# Antibody substitutions against a Burkholderiaceae carrier domain-containing protein

The target is a carrier domain-containing protein from Burkholderiaceae: MRQEIRDIINRAIDSQETLLPAAVDRSAGDATPIFGEGAPFDSMGLVSLIVQIEEMVESETGTAITLVSEKAMSAHRSPFATISSLGEFIESLLLEDARV

Starting Fv, with heavy (HC) and light (LC) chains each numbered sequentially: VH: QVQLVQSGAEVKKPGASVKVSCKASGYTFTKHSIHWVRQAPGQGLEWMGTIGPKSGNTNYAQKFQGRVSMTRDTSTSTVYMELSSLRYEDTAVYYCARPHIFLVGGRLALNSVILDYWGQGTLVTVSS VL: QSVLTQPASVSGSPGQSITISCTGTSSDVGIIDYISWYQQHPGKAPKLMIYEVTERLSGVSSRFSGSKSGNTASLTISGLQAEDEADYYCFSPANKDTGVFGGGTKLTVL

Predicted starting complex, target first:
Amino acid sequence: MRQEIRDIINRAIDSQETLLPAAVDRSAGDATPIFGEGAPFDSMGLVSLIVQIEEMVESETGTAITLVSEKAMSAHRSPFATISSLGEFIESLLLEDARV
Amino acid sequence: QVQLVQSGAEVKKPGASVKVSCKASGYTFTKHSIHWVRQAPGQGLEWMGTIGPKSGNTNYAQKFQGRVSMTRDTSTSTVYMELSSLRYEDTAVYYCARPHIFLVGGRLALNSVILDYWGQGTLVTVSS
Amino acid sequence: QSVLTQPASVSGSPGQSITISCTGTSSDVGIIDYISWYQQHPGKAPKLMIYEVTERLSGVSSRFSGSKSGNTASLTISGLQAEDEADYYCFSPANKDTGVFGGGTKLTVL
């Protein structure tokens, strides 16, 4: 996973933490849970996080991505489960737009 | 094929405003930002700012803060650049340009702004 | 504000090689790390030639190459031809969502 994408995800989590009951425990690094059983974000929190990430990606790369899409819904693994799965999904979407 | 087609030449008086259009085709308009670059006669290229076509968020060069406004119309795939309080030194060719993310060594070039596609330019002349 | 400095002009004869420099100030760490190079013929829009300092856009002649050393990026044109006569600009994204062009270099082919 690209460091730039990891940094976007972590800064987006930082921006949302003030709305959570506690800071997100990121001691697991890229394996840090985001959404699902035992994870820090519920459905509303996930939507807010996704919107923030989409805006940051657009601003910093000049390319818009859509994280809640038919592709996300058809994936074998949920892209929203961990920092790692989310970062890989973001990178795959940007890669589609990088083809010539 | 990606195309950026700009509106025609304009003649304006000092103190007026000008609005230049840039119509995009050949790609999903809401996927890529548009940048504006100008060039005064006999001078170099000058970056003015950028607009995100999905969000509408803008970032302007400090020199143009307060005088430039960039907007877009997703229904017509068109970006607009408006420059107000025109001065004689605003006489220039105004270009729109679209960035592209490239692969370098099989990896995304995420730290770059690479202006791959350019409009034909719009001459704005400020004259009394 | 970031600044990229280019020589105002360079010249060479057909068949020669020339180099155009693009220098950032030493206080702008990394300003030249993501340089792109643009060629502009009179009356025409700029054309992307080189990106990411060294990468040649598909369809651009292999006579064009890019490099960097220290805080200077360089565009080298080998085997000069008459059609290479143009203005050349370097560009840096500066802060990822902003940008700066060098002052431009007029290349004359004698």

All structures here are predicted, and every binding outcome is computed from them rather than measured.

## The heavy-chain loops and CDR-L3

Q: HC H32 grazes target G62, T63 and D97, while HC L110 packs against target R2, E4 and I5. What do H32->Q and L110->R do?

A: The mutant ranks far worse than the start. HC Q32 hydrogen-bonds to target T63, and HC R110 forms a salt bridge with target E4 but sits near the positive R2. Repulsion and lost leucine packing may outweigh the new bonds.

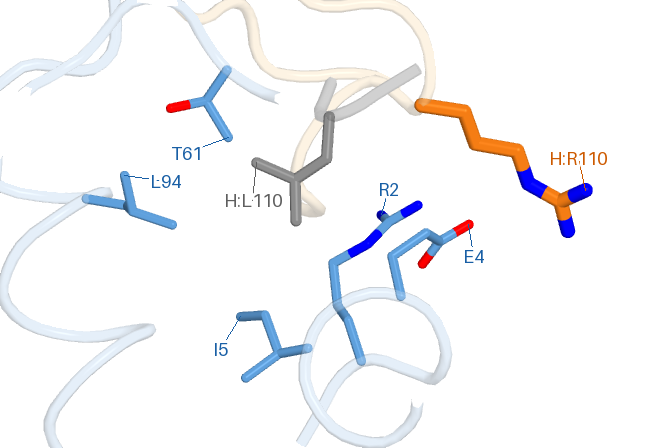
HC L110->R near target R2, E4 and I5, with the old side chain gray, the new one orange and target residues blue. These views use one predicted model apiece and draw its polar contacts as dashes; a bond that most other predictions lack is treated as absent in the text.

Q: HC K31 pairs backbones with target A64 and forms a salt bridge with target D97; HC P99 has no steady contact. How do K31->Y and P99->R fare?

A: Predicted binding is much stronger, making this the best design so far. HC Y31 keeps only the backbone bond, while HC H32 now hydrogen-bonds to target D97. HC R99 lies against target T61 and G62 and bonds to the T61 backbone. Arginine plausibly suits the exposed carbonyls at this helix end, though neither substitution is tested alone.

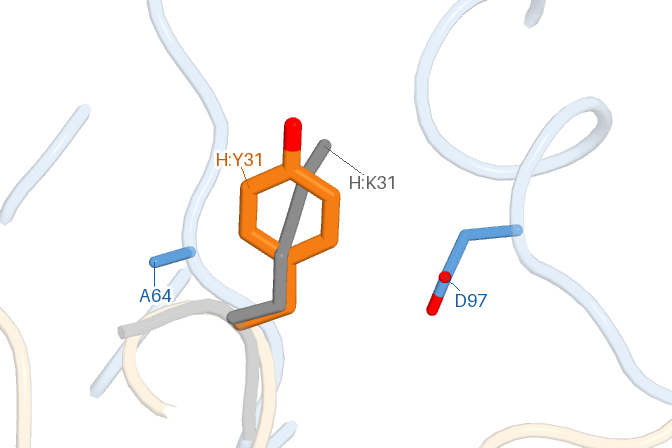
HC K31->Y with target A64 and D97.

Q: HC L108 rests on target L94 and L95 and bonds through its backbone to R2. LC K96 forms a salt bridge with target E60, near R11. What about HC L108->Y with LC K96->Y?

A: This ranks far worse than the best design so far, with no reliable bound model. Tyrosine may fit the leucine patch poorly, and it cannot replace lysine's charge.

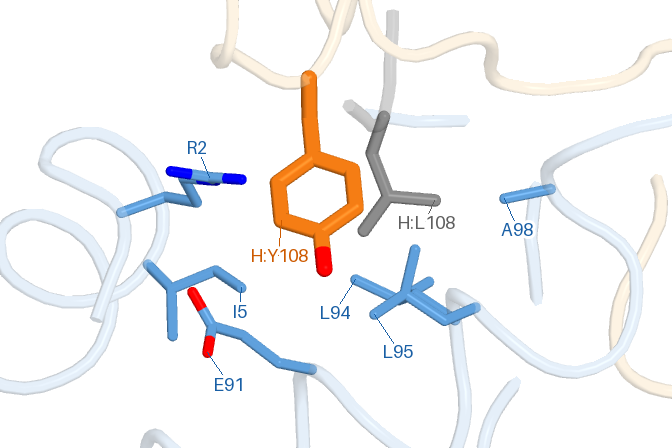
HC L108->Y with target R2, L94 and L95.

Q: HC K54 contacts target E58, A64, I65 and T66, and HC I101 pairs backbones with target R99. What follows from K54->R and I101->H?

A: The mutant is predicted to bind far more weakly, and its position is uncertain. Arginine preserves the charge, so the polar histidine ring is the likelier culprit, though that is unproven.

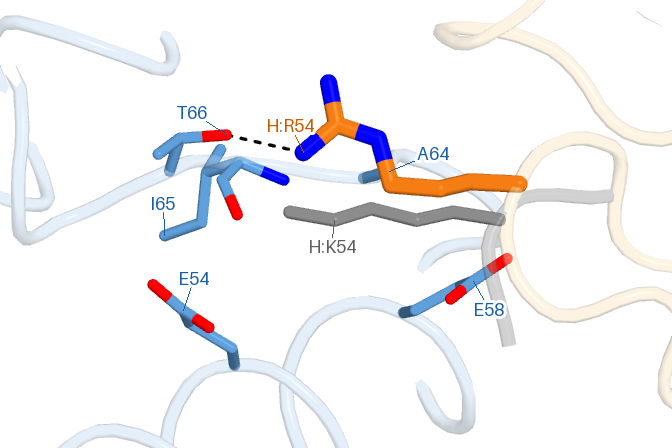
HC K54->R with target E54, E58 and T66.

Q: Beside HC I101 and its backbone bond, HC F102 also lies against target R99. What is the effect of I101->V and F102->Y?

A: The pair ranks worse. Both contacts with target R99 survive, and HC V101 adds packing on target T61, so the contacts leave the decline unexplained.

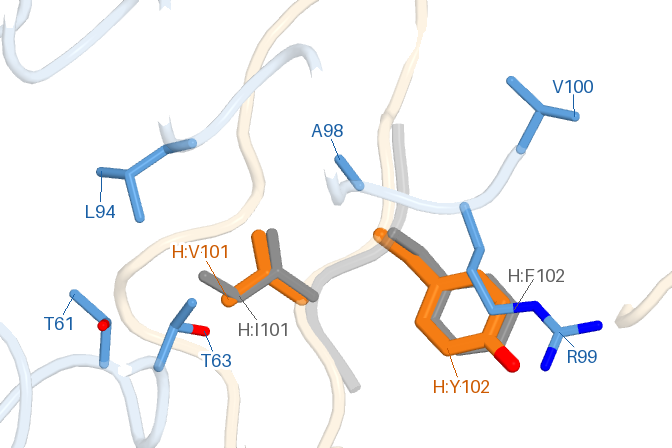
HC I101->V and F102->Y with target T61, A98 and R99.

## CDR-H2 and CDR-H3, with neighbouring CDR-H1

Q: HC G52 just brushes target E58, and HC R107 sits near the like-charged target R2. What happens with G52->N and R107->W?

A: Predicted binding is much weaker, and no trustworthy pose emerges. Both residues grow, so crowding could cancel any relief from repulsion.

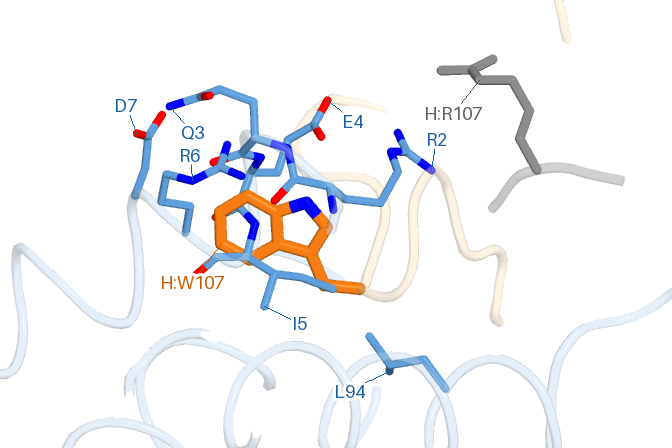
HC R107->W, overlaid on the earlier design's pose, with target R2, E4 and I5.

Q: HC P53 and N57 lightly touch target E58 and E55, respectively. How does the mutant with P53->R and N57->R rank?

A: It ranks far worse and cannot be placed with confidence. Although the charges complement the glutamates, losing proline and adding two long side chains may distort CDR-H2.

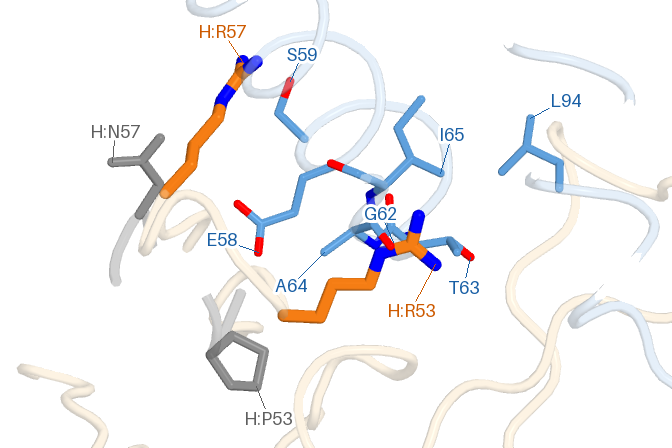
HC P53->R and N57->R, overlaid on the earlier design's pose, with target E58, S59 and G62.

Q: HC S33 nestles against target G62, backbone to backbone, and HC L110 covers target R2, E4 and I5. What do S33->R and L110->R bring?

A: Predicted binding is far weaker, with no dependable complex. L110->R has now appeared in two poor mutants, hinting that this site prefers a nonpolar residue. Arginine may also be too long for HC 33.

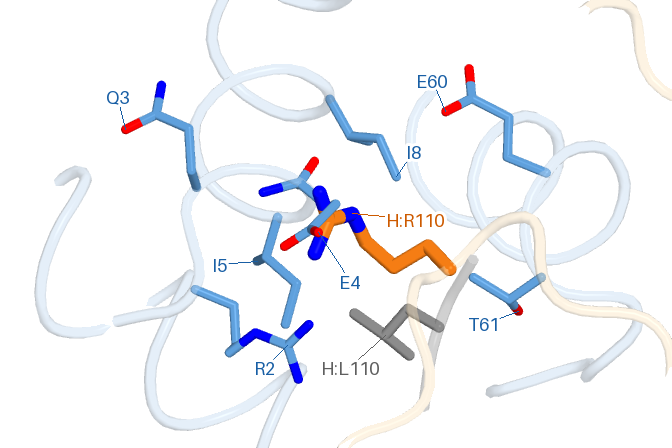
HC L110->R, overlaid on the earlier design's pose, with target R2, E4 and I5.

Q: HC H100 bonds to the target D97 backbone and lies against target R99; HC R107 neighbours target R2. What comes of H100->P and R107->L?

A: The mutant ranks much worse, and its binding mode is unresolved. Proline cannot make histidine's hydrogen bond and might bend CDR-H3.

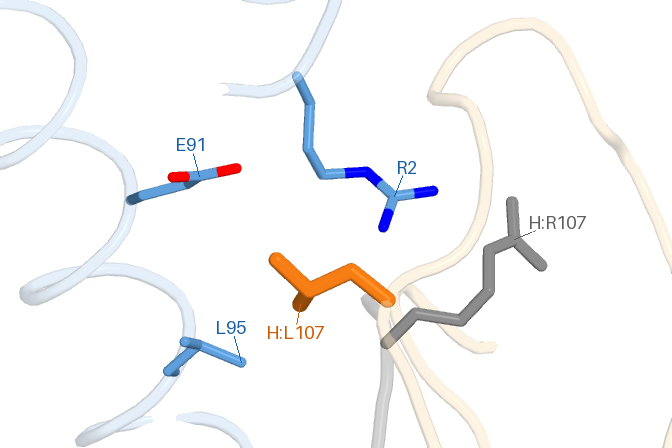
HC R107->L with target R2, E91 and L95.

Q: HC K54 hydrogen-bonds to target E58, I65 and T66, while HC L108 covers target L94 and L95. How do K54->L and L108->Q compare?

A: They are predicted to bind far more weakly, without a convincing pose. Each is a plausible mismatch: leucine among hydrogen-bonding partners, and glutamine on a hydrophobic patch.

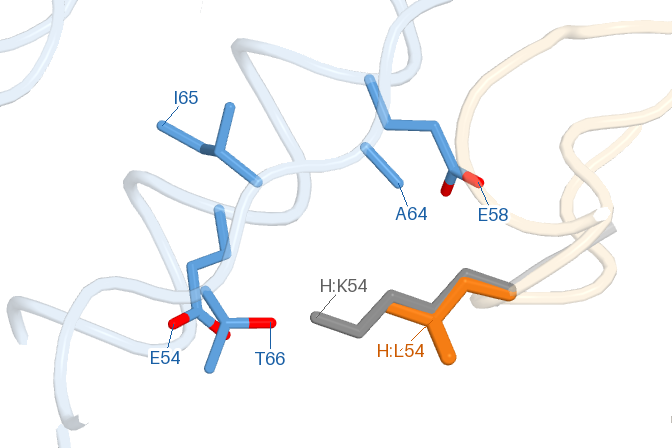
HC K54->L, overlaid on the earlier design's pose, with target E58, I65 and T66.

Q: HC T30 skims target A64, and HC R107 is close to target R2. What about T30->R with R107->V?

A: The ranking is far worse. HC R30 still only skims target A64, HC V107 packs against target R2, and HC K54 gains a salt bridge with target E54. Nothing in these contacts accounts for the drop.

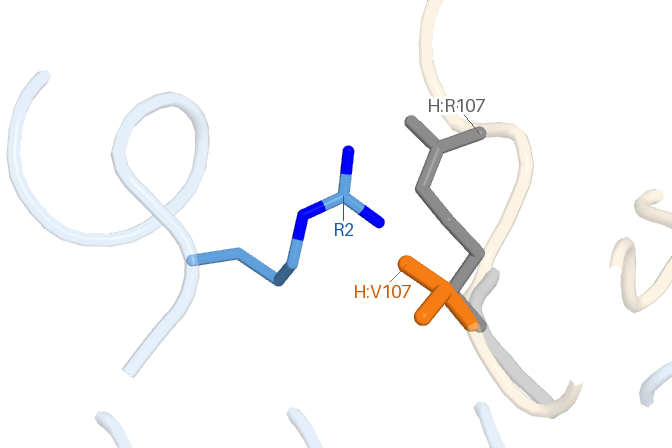
HC R107->V with target R2.

## CDR-H1 and CDR-H3, with neighbouring loops

Q: HC H32 hydrogen-bonds to target D97, and HC D116 forms a salt bridge with target R99. What do H32->S and D116->V change?

A: Predicted binding is much weaker. Both interactions vanish, and HC L110 slips off target E4, although HC L103 gains target L95. Losing two polar anchors near the target's C-terminus is a likely cause.

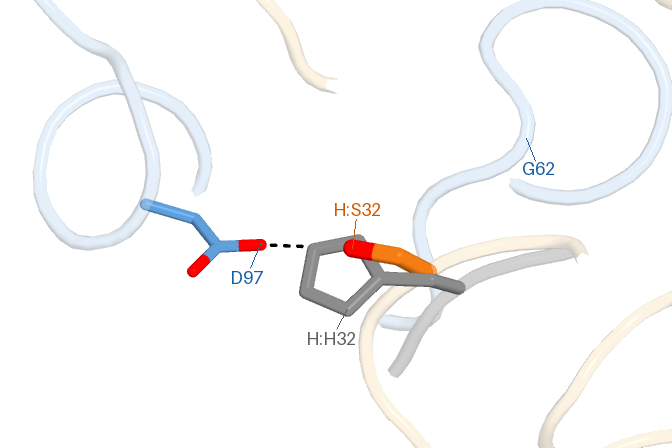
HC H32->S with target G62 and D97.

Q: HC I101 and L103 both pair backbones with target R99, and L103 also contacts target A98. Where do I101->G and L103->F lead?

A: The mutant ranks far worse, with no settled placement. Glycine may loosen the paired backbone, or phenylalanine may crowd it.

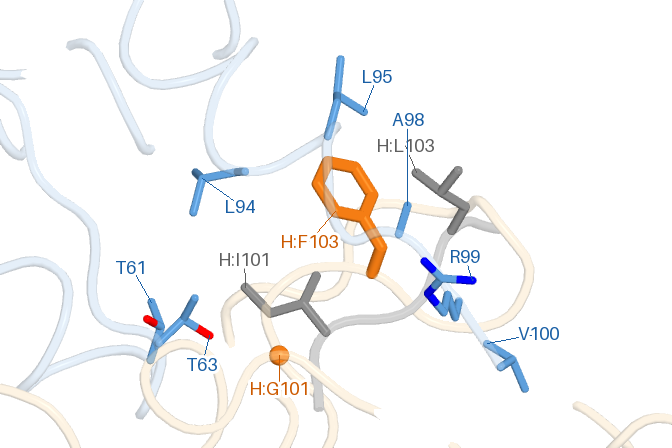
HC I101->G and L103->F with target A98, R99 and V100.

Q: HC Y31 and S33 pair backbones with target A64 and G62, respectively. What results from Y31->K and S33->N?

A: This mutant is predicted to bind more tightly and becomes the best design so far, retaining HC R99. The restored HC K31 regains its salt bridge with target D97, while HC H32 loses its bond there. HC N33 keeps its hold on target G62 and adds a hydrogen bond to the E58 backbone, probably through its longer reach. HC I101 and L110 also settle against target T61. Either substitution could supply the gain.

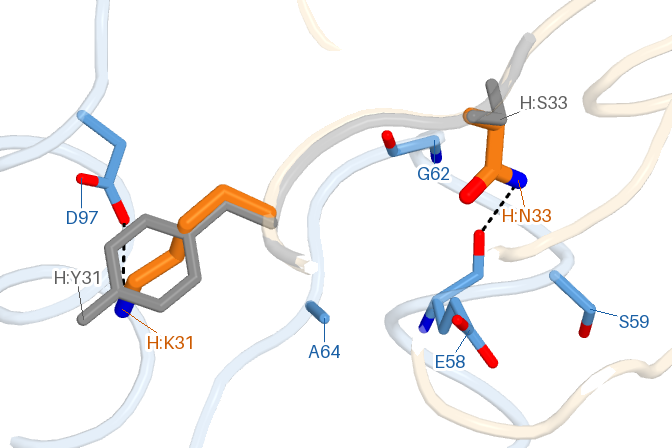
HC Y31->K and S33->N with target E58, G62, A64 and D97.

Q: HC K54 contacts target E58, A64, I65 and T66; HC H100 touches target R99 and bonds to the D97 backbone. What do K54->R and H100->E do?

A: Predicted binding is about unchanged, so neither is kept. HC R54 preserves lysine's contacts and adds a salt bridge with target E54. HC E100 loses the backbone bond, and HC R99 loses some contact with target E60 and T61. Gains and losses may cancel, and the result adds to suspicion of I101->H in the earlier K54->R mutant.

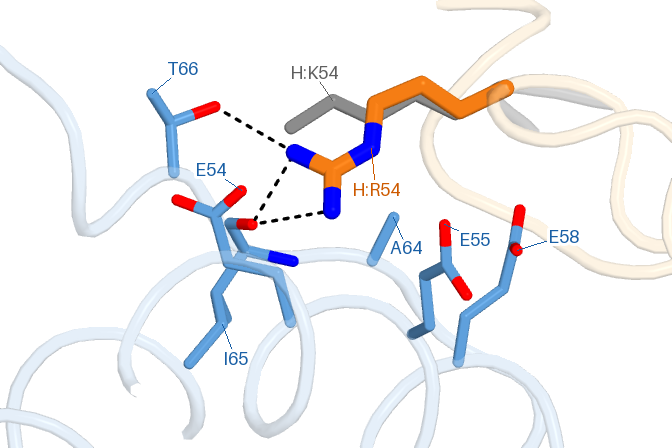
HC K54->R with target E54, E58 and T66.

Q: HC H32 grazes target G62, T63 and D97, and LC D97 grazes target E58, S59, E60 and G62. How do HC H32->K and LC D97->N fare?

A: They rank about level with the best design so far, which stands. LC N97 hydrogen-bonds to target S59, while HC K32 stays marginal. Lost packing by HC K31 and I101 may offset the new bonds.

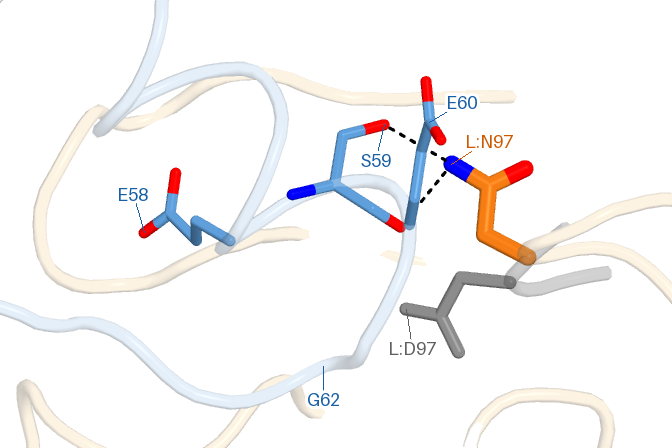
LC D97->N with target E58, S59 and E60.

Q: HC H32 and Y117 make only glancing contacts, the latter with target R99. What about H32->N and Y117->H?

A: The ranking hardly moves, and neither is carried forward. HC N32 brushes target G62 and HC H117 brushes target R99, so both probably contribute little in this design.

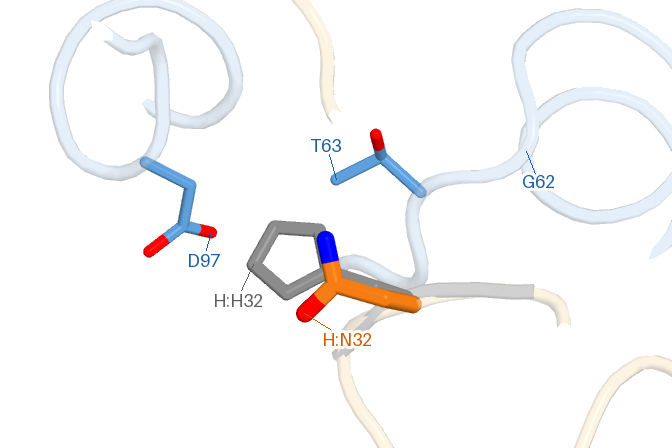
HC H32->N with target G62, T63 and D97.

## The whole interface

The best design overall differs from the start by HC S33->N and P99->R. It ranks far better, and its interface is predicted with confidence.

Final sequence: VH: QVQLVQSGAEVKKPGASVKVSCKASGYTFTKHNIHWVRQAPGQGLEWMGTIGPKSGNTNYAQKFQGRVSMTRDTSTSTVYMELSSLRYEDTAVYYCARRHIFLVGGRLALNSVILDYWGQGTLVTVSS VL: QSVLTQPASVSGSPGQSITISCTGTSSDVGIIDYISWYQQHPGKAPKLMIYEVTERLSGVSSRFSGSKSGNTASLTISGLQAEDEADYYCFSPANKDTGVFGGGTKLTVL

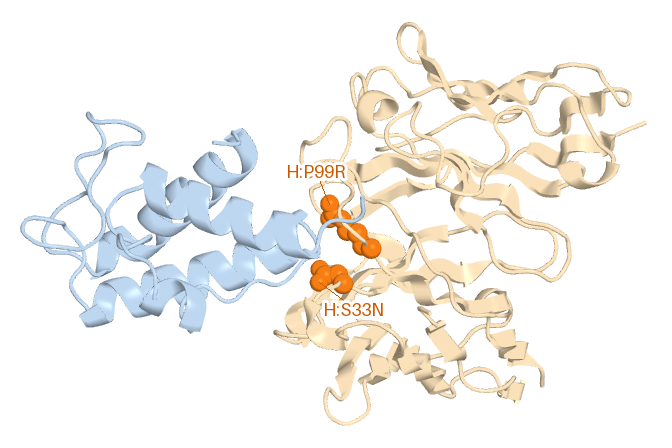
The final complex, with the target pale blue, the binder pale orange and the side chains that differ from the start as orange spheres.

The predictions favor hydrogen-bond donors around the target's helix end and loop from E58 to T66: arginine at HC 99, asparagine at HC 33, serine at HC 55, and lysine or arginine at HC 54. They also favor complementary charges, with HC K31 facing target D97 and HC D116 facing target R99.

In CDR-H3, the preferred arrangement keeps HC I101, F102 and L103 along the target's C-terminal tail, HC L108 on target L94 and L95, and HC L110 by target I5 and T61.

Changes to avoid include arginine at HC 110, polar groups at HC 108, and replacements that may reshape CDR-H2 or the HC 100–103 stretch. Every mutant replacing HC R107 also ranks far worse, despite that residue's apparent repulsion with target R2. Because substitutions come in pairs, these preferences for single positions remain inferences.